The target was an integrase from Bacillales, possibly a single domain of it: MGQETITLTTTELKKVLVIEKLVAKSLTSEDAATALGLSKRQVLRLKARYIKEGAKGIVHKNRGRKPSHTIPESIREQVVSLYEQKYYGSNNSHLSELLEEHEQLDLSVSSVRRILVVRFLNSVT

The starting design was a 63-residue minibinder: SEIDLMLSKLRRAVERGDKDSGRYIQMFKNIVGDELSEEQMREFLEIMELHRKVRAIQELLNQ

The predicted pose of the binder on its target:
Amino acid sequence: MGQETITLTTTELKKVLVIEKLVAKSLTSEDAATALGLSKRQVLRLKARYIKEGAKGIVHKNRGRKPSHTIPESIREQVVSLYEQKYYGSNNSHLSELLEEHEQLDLSVSSVRRILVVRFLNSVT
Amino acid sequence: SEIDLMLSKLRRAVERGDKDSGRYIQMFKNIVGDELSEEQMREFLEIMELHRKVRAIQELLNQ
Repeated sequence: MGQETITLTTTELKKVLVIEKLVAKSLTSEDAATALGLSKRQVLRLKARYIKEGAKGIVHKNRGRKPSHTIPESIREQVVSLYEQKYYGSNNSHLSELLEEHEQLDLSVSSVRRILVVRFLNSVT
Repeated sequence: SEIDLMLSKLRRAVERGDKDSGRYIQMFKNIVGDELSEEQMREFLEIMELHRKVRAIQELLNQ
């Protein structure tokens, strides 16, 4: 009974609840994508991971993920570097997917967009 | 707006013939291209045409 519970961020809790509704067919994949700020493909991958591993498969690796304006500078620099060197030409949605699948970076499309907008504004003087 | 600021910066880079202006155009399109108003799309298309003209002038000057 004294088991310590892992604290979920608001974002992690929202992701779990939305995907749970999607699995229960109480929500469409389109609505889940809108609610989470993710692509439909990412939502379907989360659904599959939830079915396989439960909530643990959704809340991992990027534990404590923050809104775009609180993402550590080192992570922002990593995203920019990967975009410029490996994933140049990807739109925000595809880049978010590639970062999750190949780099273990769980960033929303909105976060990716913000990072790249800031990079653009700083690069183009 | 933020997009208008991005367009302003993009136009200036293209006008000065920045060697990376083509790359900036592609980056702008990838990041916010699906979010442009009709007015913003018109400005972006003008910038793309300006880019082609500036590159053509640069090519003539470098022959």

The site centered on a target helix bearing Arg113 and Arg114, followed by the nonpolar Leu116, Val117, Phe120, Leu121 and Val124. Beside it lay the target's Tyr83 and a loop running from Tyr88 to Asn91. The binder's first helix rested along the target helix, while its second also reached the loop.

All structures and binding effects described here were inferred by computation, not observed in experiments. Each candidate was made from, and compared with, the best design so far, called the baseline.

## Candidate 1: position 26

The first swap put glycine in place of Gln26, a second-helix residue that lay against the target's Tyr88. It was computed to be neutral and was not kept. Glycine only grazed Tyr88, and the binder's Met27 left the target's Arg119, suggesting that neither contact was decisive here.

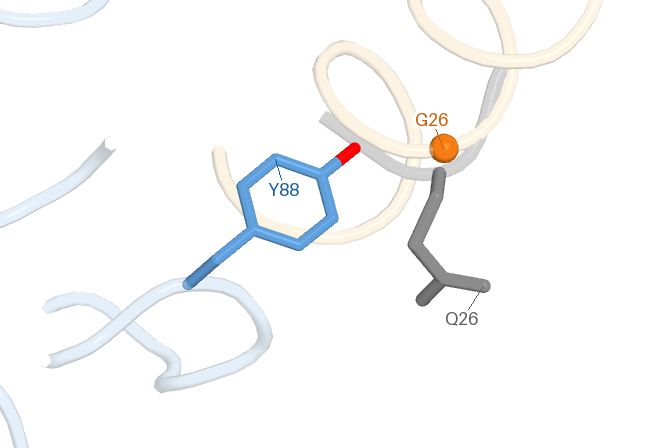
Glycine (orange) in place of Gln26 (gray), with the target's Tyr88 (blue). Only one of the repeated predictions is pictured each time, with dashes for its possible hydrogen bonds; the text goes by what most predictions agree on, which may be fewer bonds.

## Candidate 2: position 31

Phenylalanine went in place of Ile31, which touched the target's Leu116 and hydrogen-bonded through its backbone to Asn92. The swap was expected to hurt. The ring reached the target's Tyr83 and Phe120, but the binder's Arg23 lost its backbone hydrogen bond to Tyr88, and Met27 lost Arg119. The extra bulk probably shifted the second helix.

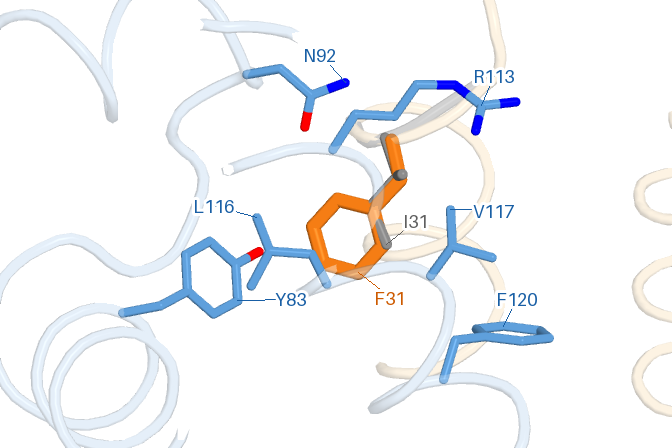
Phenylalanine in place of Ile31, with the target's Tyr83, Asn92, Leu116 and Phe120.

## Candidate 3: positions 23 and 35

This candidate had proline in place of Arg23, which met the target's Tyr88, and leucine in place of Glu35, which formed a salt bridge with the target's Arg113. The pair was computed to be strongly unfavorable. No reliable bound arrangement emerged. Proline may have distorted the helix, and leucine could not pair with a charge, but their effects were not separable.

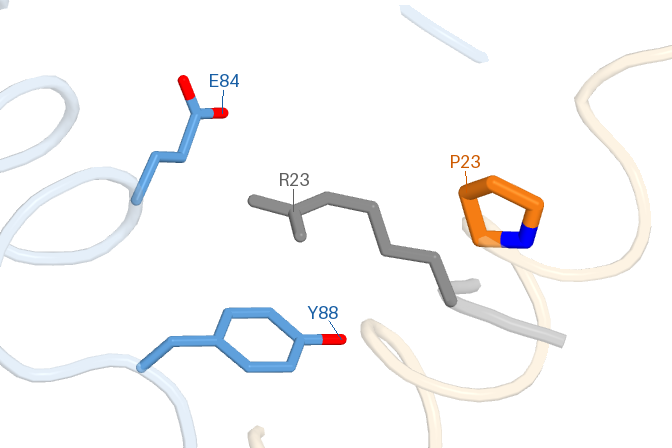
Proline in place of Arg23, with the target's Glu84 and Tyr88.

## Candidate 4: position 35

Glutamine was tried in place of Glu35, the partner of the target's Arg113. This was expected to hurt badly, and the binder could not be placed with confidence. Because glutamine has nearly the shape of glutamate, the missing negative charge was the likely cause.

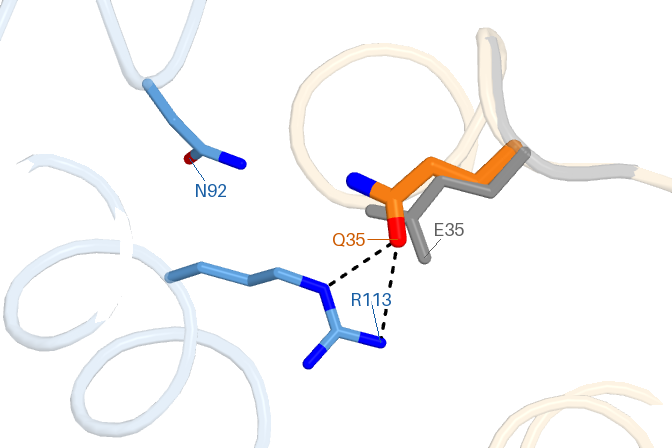
Glutamine in place of Glu35, with the target's Asn92 and Arg113.

## Candidate 5: positions 20 and 23

Phenylalanine went in place of Asp20, a loop residue without lasting target contact, and tyrosine in place of Arg23, which leaned on the target's Tyr88. Computed to be favorable, this candidate became the baseline. Phe20 made no steady contact either, Tyr23 preserved the packing and backbone hydrogen bond with Tyr88, and the binder's Ile31 gained the target's Val117. Ring-against-ring packing may have helped, though neither swap was tested alone.

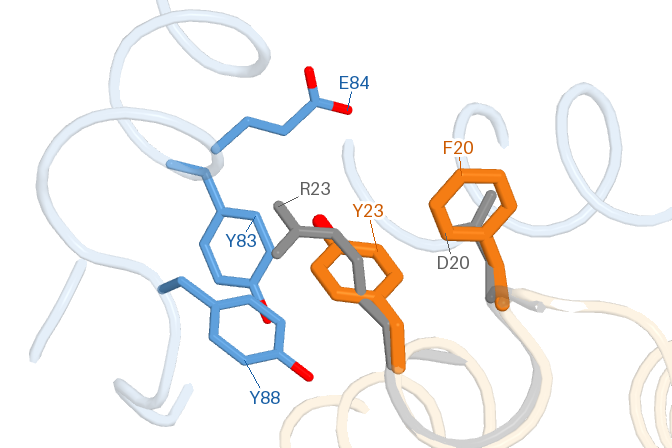
Tyrosine in place of Arg23 and phenylalanine in place of Asp20, with the target's Tyr83, Glu84 and Tyr88.

## Candidate 6: positions 3 and 31

Next came valine in place of Ile3, which brushed the target's Arg113, and leucine in place of Ile31, which met the target's Asn92, Leu116 and Val117. Together they were expected to hurt greatly. Both positions kept their contacts, although the binder's Glu35 stopped packing against Arg113. These small differences did not explain so large a setback.

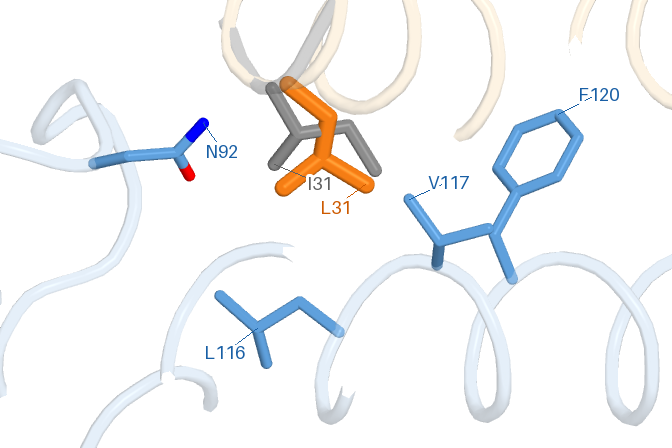
Leucine in place of Ile31, with the target's Asn92, Leu116, Val117 and Phe120.

## Candidate 7: positions 9 and 31

Tyrosine stood in place of Lys9, which lay along the target's Leu121 and Val124 and hydrogen-bonded to the Val124 backbone. Threonine stood in place of Ile31, beside the target's Leu116 and Val117. The result was computed to be strongly unfavorable. Tyr9 reached the target's Thr125 but lacked lysine's hydrogen bond, and the binder's Arg16 switched its own from Thr125 to Val124. Thr31 held only Asn92, so lost nonpolar packing may have contributed.

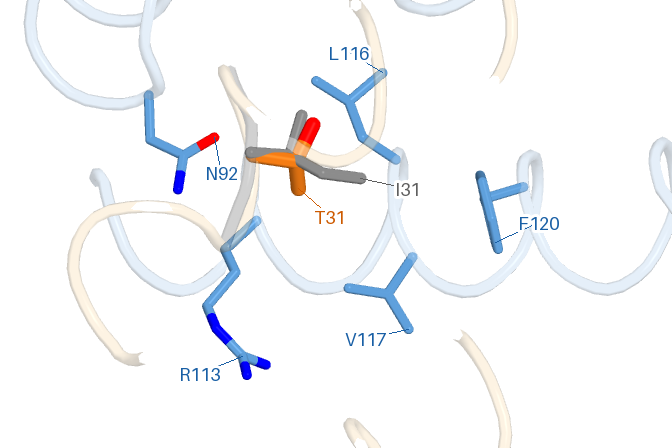
Threonine in place of Ile31, with the target's Asn92, Leu116 and Val117.

## Candidate 8: position 26

Glycine was again put in place of Gln26, still resting on the target's Tyr88, now in a binder carrying Phe20 and Tyr23. The swap was expected to help and joined the baseline. Glycine scarcely reached Tyr88, so contacts did not explain the gain. Since the same swap had been neutral earlier, its value apparently depended on its neighbors.

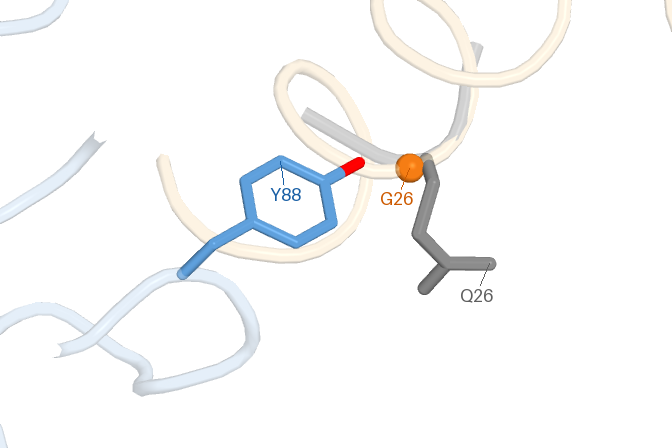
Glycine in place of Gln26, with the target's Tyr88.

## Candidate 9: positions 2 and 23

Serine went in place of Glu2, which formed salt bridges with the target's Arg113 and Arg114 and touched Val117. Arginine returned in place of Tyr23, the partner of the target's Tyr88. The combination was computed to be highly unfavorable. Both new residues made only glancing contacts, and the binder's Met27 lost the target's Tyr83, Tyr88 and Leu116. Both helices seemed to have loosened their hold.

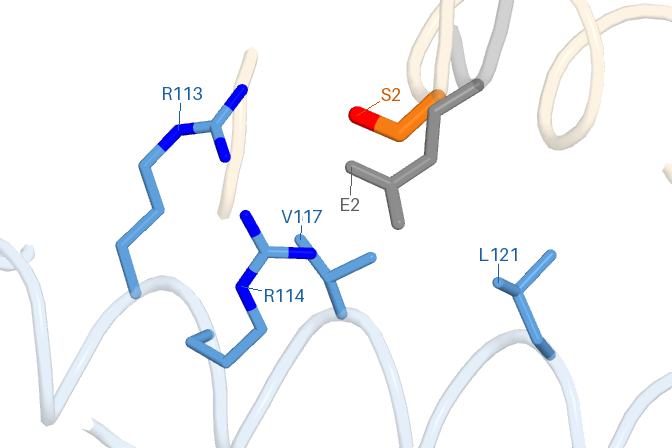
Serine in place of Glu2, with the target's Arg113, Arg114 and Val117.

## Candidate 10: positions 9 and 28

This candidate carried aspartate in place of Lys9, which met the target's Leu121 and Val124, and tyrosine in place of Phe28, which met the target's Phe120. It was expected to hurt severely, and no dependable complex was predicted. Aspartate may have been too short to replace lysine, or the added hydroxyl may have suited its nonpolar surroundings poorly.

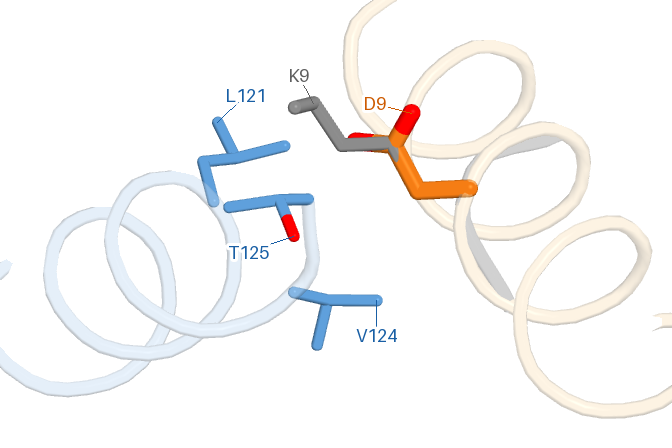
Aspartate in place of Lys9, overlaid on the earlier design's pose, with the target's Leu121, Val124 and Thr125.

## Candidate 11: position 23

Isoleucine went in place of Tyr23, which packed against the target's Tyr88 and hydrogen-bonded to it through the backbone. The swap was computed to be strongly unfavorable. Ile23 hardly met Tyr88, and the binder's Met27 withdrew from the target's Tyr83 and Leu116. A short, branched side chain probably could not supply the ring's reach and flat face.

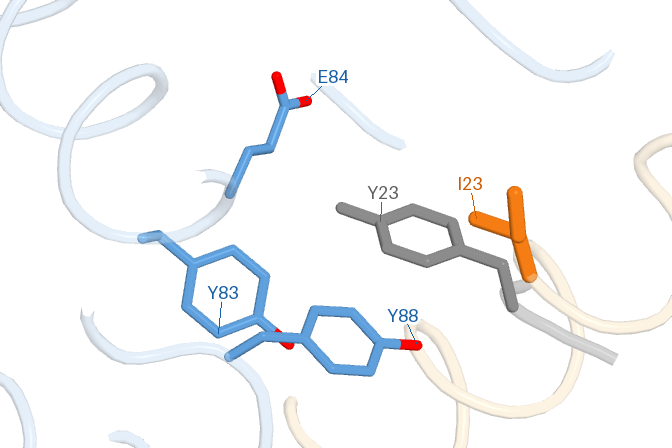
Isoleucine in place of Tyr23, with the target's Tyr83, Glu84 and Tyr88.

## Candidate 12: position 30

Aspartate was tried in place of Asn30, which sat against Gly89 in the target's loop. It was computed to be favorable and was carried forward. Asp30 hydrogen-bonded to the target's Tyr83 and the Gly89 backbone, nestling against both and Ser90, although the binder's Met27 lost Leu116. The carboxylate, a strong hydrogen-bond acceptor, probably suited these donors better than the amide had.

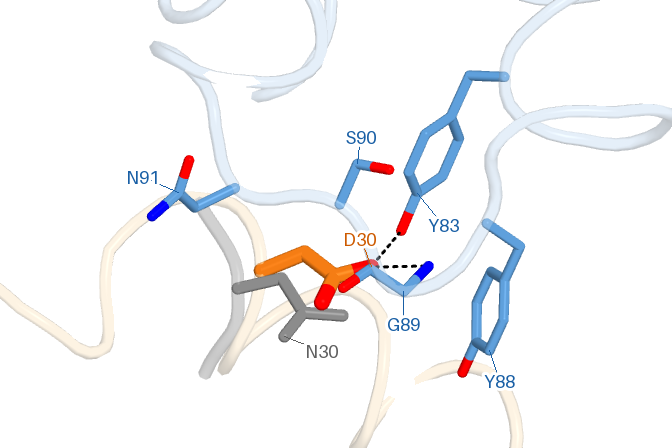
Aspartate in place of Asn30, with the target's Tyr83, Gly89 and Ser90.

## Candidate 13: position 34

Glutamate stood in place of Asp34, which skimmed the target's Asn91. This was expected to hurt. Glu34 found no steady partner, while the binder's Arg16 and Tyr24 lost hydrogen bonds to the target's Thr125 and Ser123, and its Glu35 lost packing with Arg113. The longer side chain may have nudged the whole binder.

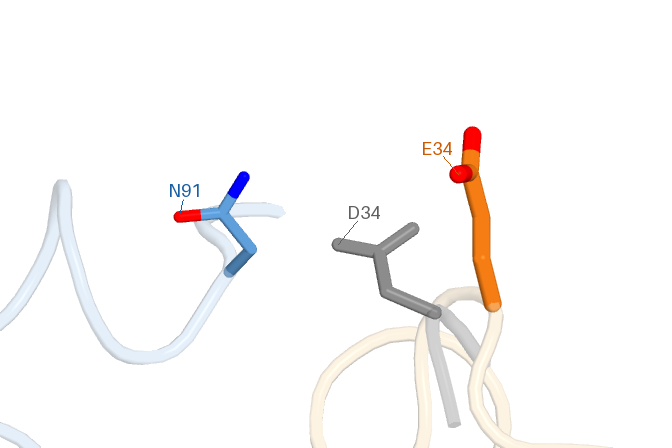
Glutamate in place of Asp34, with the target's Asn91.

## Candidate 14: position 27

Proline went in place of Met27, which lay among the target's Tyr83, Arg119 and Phe120 and made a backbone hydrogen bond to Tyr88. The computed effect was strongly unfavorable. Pro27 merely brushed Tyr88, and the binder's Tyr23 lost that residue, although its Tyr24 gained Phe120. Proline likely both emptied a central packing site and bent the helix.

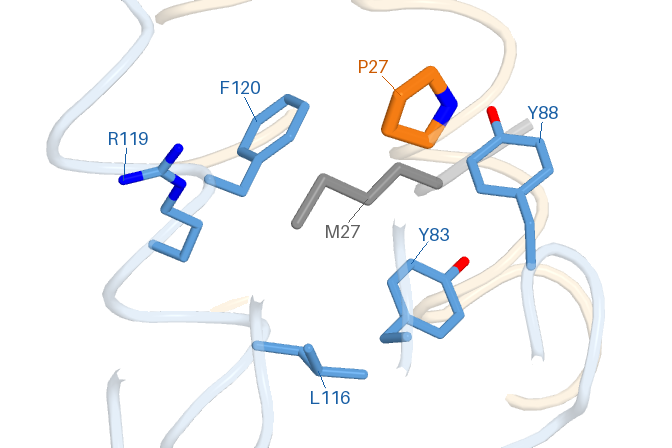
Proline in place of Met27, with the target's Tyr83, Tyr88, Arg119 and Phe120.

## Candidate 15: positions 23 and 30

Isoleucine in place of Tyr23, beside the target's Tyr88, was combined with serine in place of Asp30, which engaged the target's Tyr83, Gly89 and Ser90. The pair was expected to hurt greatly. Ile23 held Tyr88 this time, and Ser30 still bonded to Tyr83 but lost the Gly89 hydrogen bond and the Ser90 contact. The binder's Met27 and Ile31 also lost some packing. Isoleucine alone had been costly, so serine's share remained uncertain.

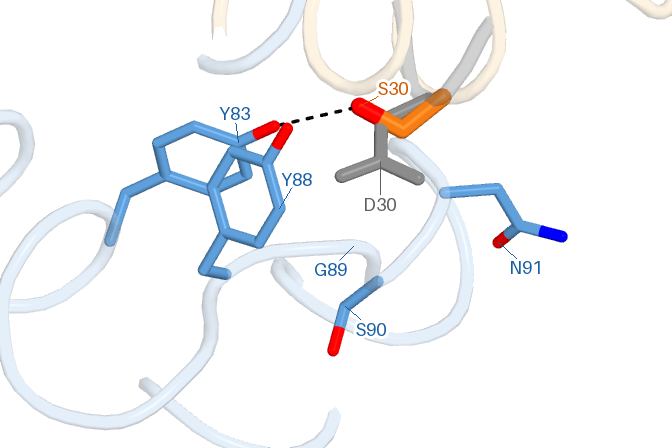
Serine in place of Asp30, with the target's Tyr83, Gly89 and Ser90.

## Candidate 16: position 27

Phenylalanine went in place of Met27, amid the target's Tyr83, Arg119 and Phe120. It was expected to make little difference, and methionine stayed. The ring kept those contacts and added the target's Leu116, while the binder's Ile31 gained Phe120. The site apparently accepted either large nonpolar side chain without rewarding the added contact.

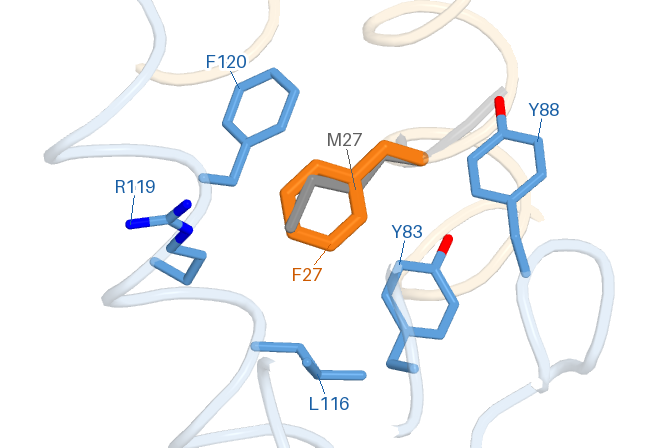
Phenylalanine in place of Met27, with the target's Tyr83, Leu116, Arg119 and Phe120.

## Candidate 17: positions 9 and 16

Histidine stood in place of Lys9, which met the target's Leu121 and Val124, and leucine in place of Arg16, which hydrogen-bonded to the target's Thr125. This was computed to be highly unfavorable, with no trustworthy placement of the binder. Long, basic side chains may have been needed to hold the target's tail, though neither swap could be singled out.

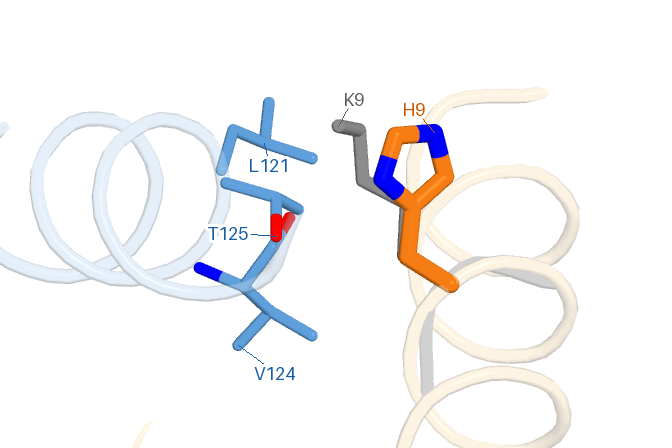
Histidine in place of Lys9, overlaid on the earlier design's pose, with the target's Leu121, Val124 and Thr125.

## Candidate 18: position 2

Aspartate was put in place of Glu2, which engaged the target's Arg113, Arg114 and Val117. The swap was computed to be neutral and was not adopted. Asp2 retained only the salt bridge with Arg113, suggesting that a negative charge there mattered more than side-chain length.

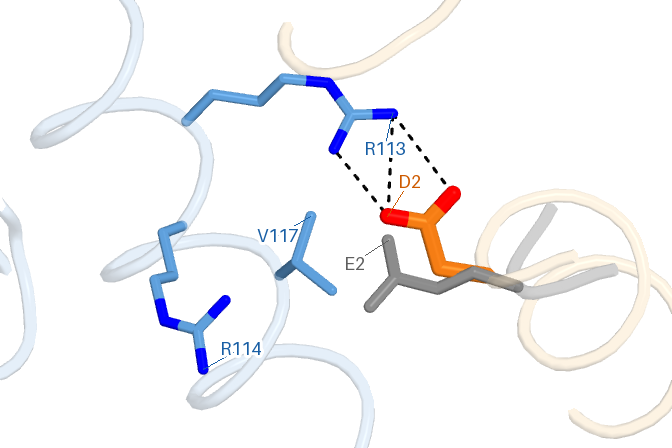
Aspartate in place of Glu2, with the target's Arg113, Arg114 and Val117.

## Candidate 19: position 23

Phenylalanine went in place of Tyr23, against the target's Tyr88. Expected neither to help nor to hurt, it left the baseline unchanged. Phe23 preserved the Tyr88 contacts and touched the target's Glu84, while the binder's Gly26 gained a backbone hydrogen bond to Tyr88. The ring, rather than its hydroxyl, seemed to be the useful part.

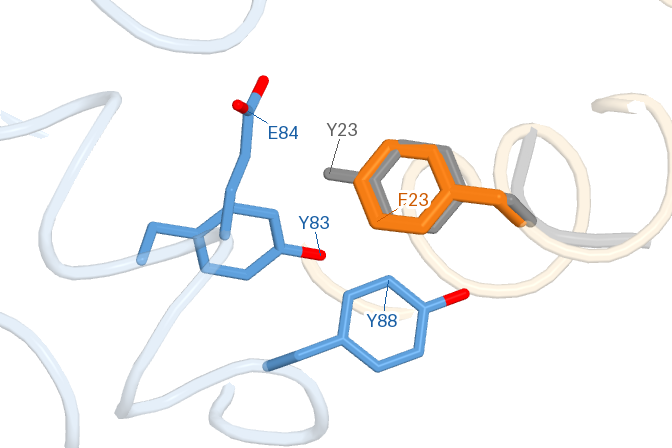
Phenylalanine in place of Tyr23, with the target's Tyr83, Glu84 and Tyr88.

## The resulting design

The best design was candidate 12: SEIDLMLSKLRRAVERGDKFSGYYIGMFKDIVGDELSEEQMREFLEIMELHRKVRAIQELLNQ

It carried phenylalanine in place of Asp20, tyrosine in place of Arg23, glycine in place of Gln26 and aspartate in place of Asn30. It was computed to be far more favorable than the start, with a confidently predicted interface.

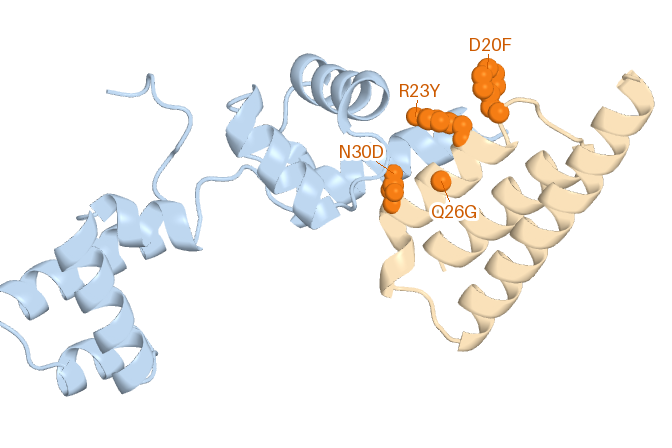
The final complex, with the target pale blue, the binder pale orange and the side chains that differ from the start as orange spheres.

The predictions favored a nonpolar center flanked by polar anchors. The binder's Leu5, Met6, Leu10, Met27, Phe28 and Ile31 covered the target helix around Val117, Phe120 and Leu121. Position 27 accepted methionine or phenylalanine, whereas no candidate that replaced Ile31 matched its baseline. Facing the target's arginines, the predictions favored glutamate at binder position 35 and either acid at position 2. The binder's Lys9, Arg16 and Tyr24 held the target's tail.

Along the target's Tyr83 and adjoining loop, the preferred binder had an aromatic ring at 23, aspartate at 30 and, once Phe20 and Tyr23 were present, glycine at 26. The predictions argued against proline in the second helix, isoleucine at 23, a longer acid at 34 and loss of the charge at 35. Less certainly, because other swaps always came with it, they also argued against replacing Lys9.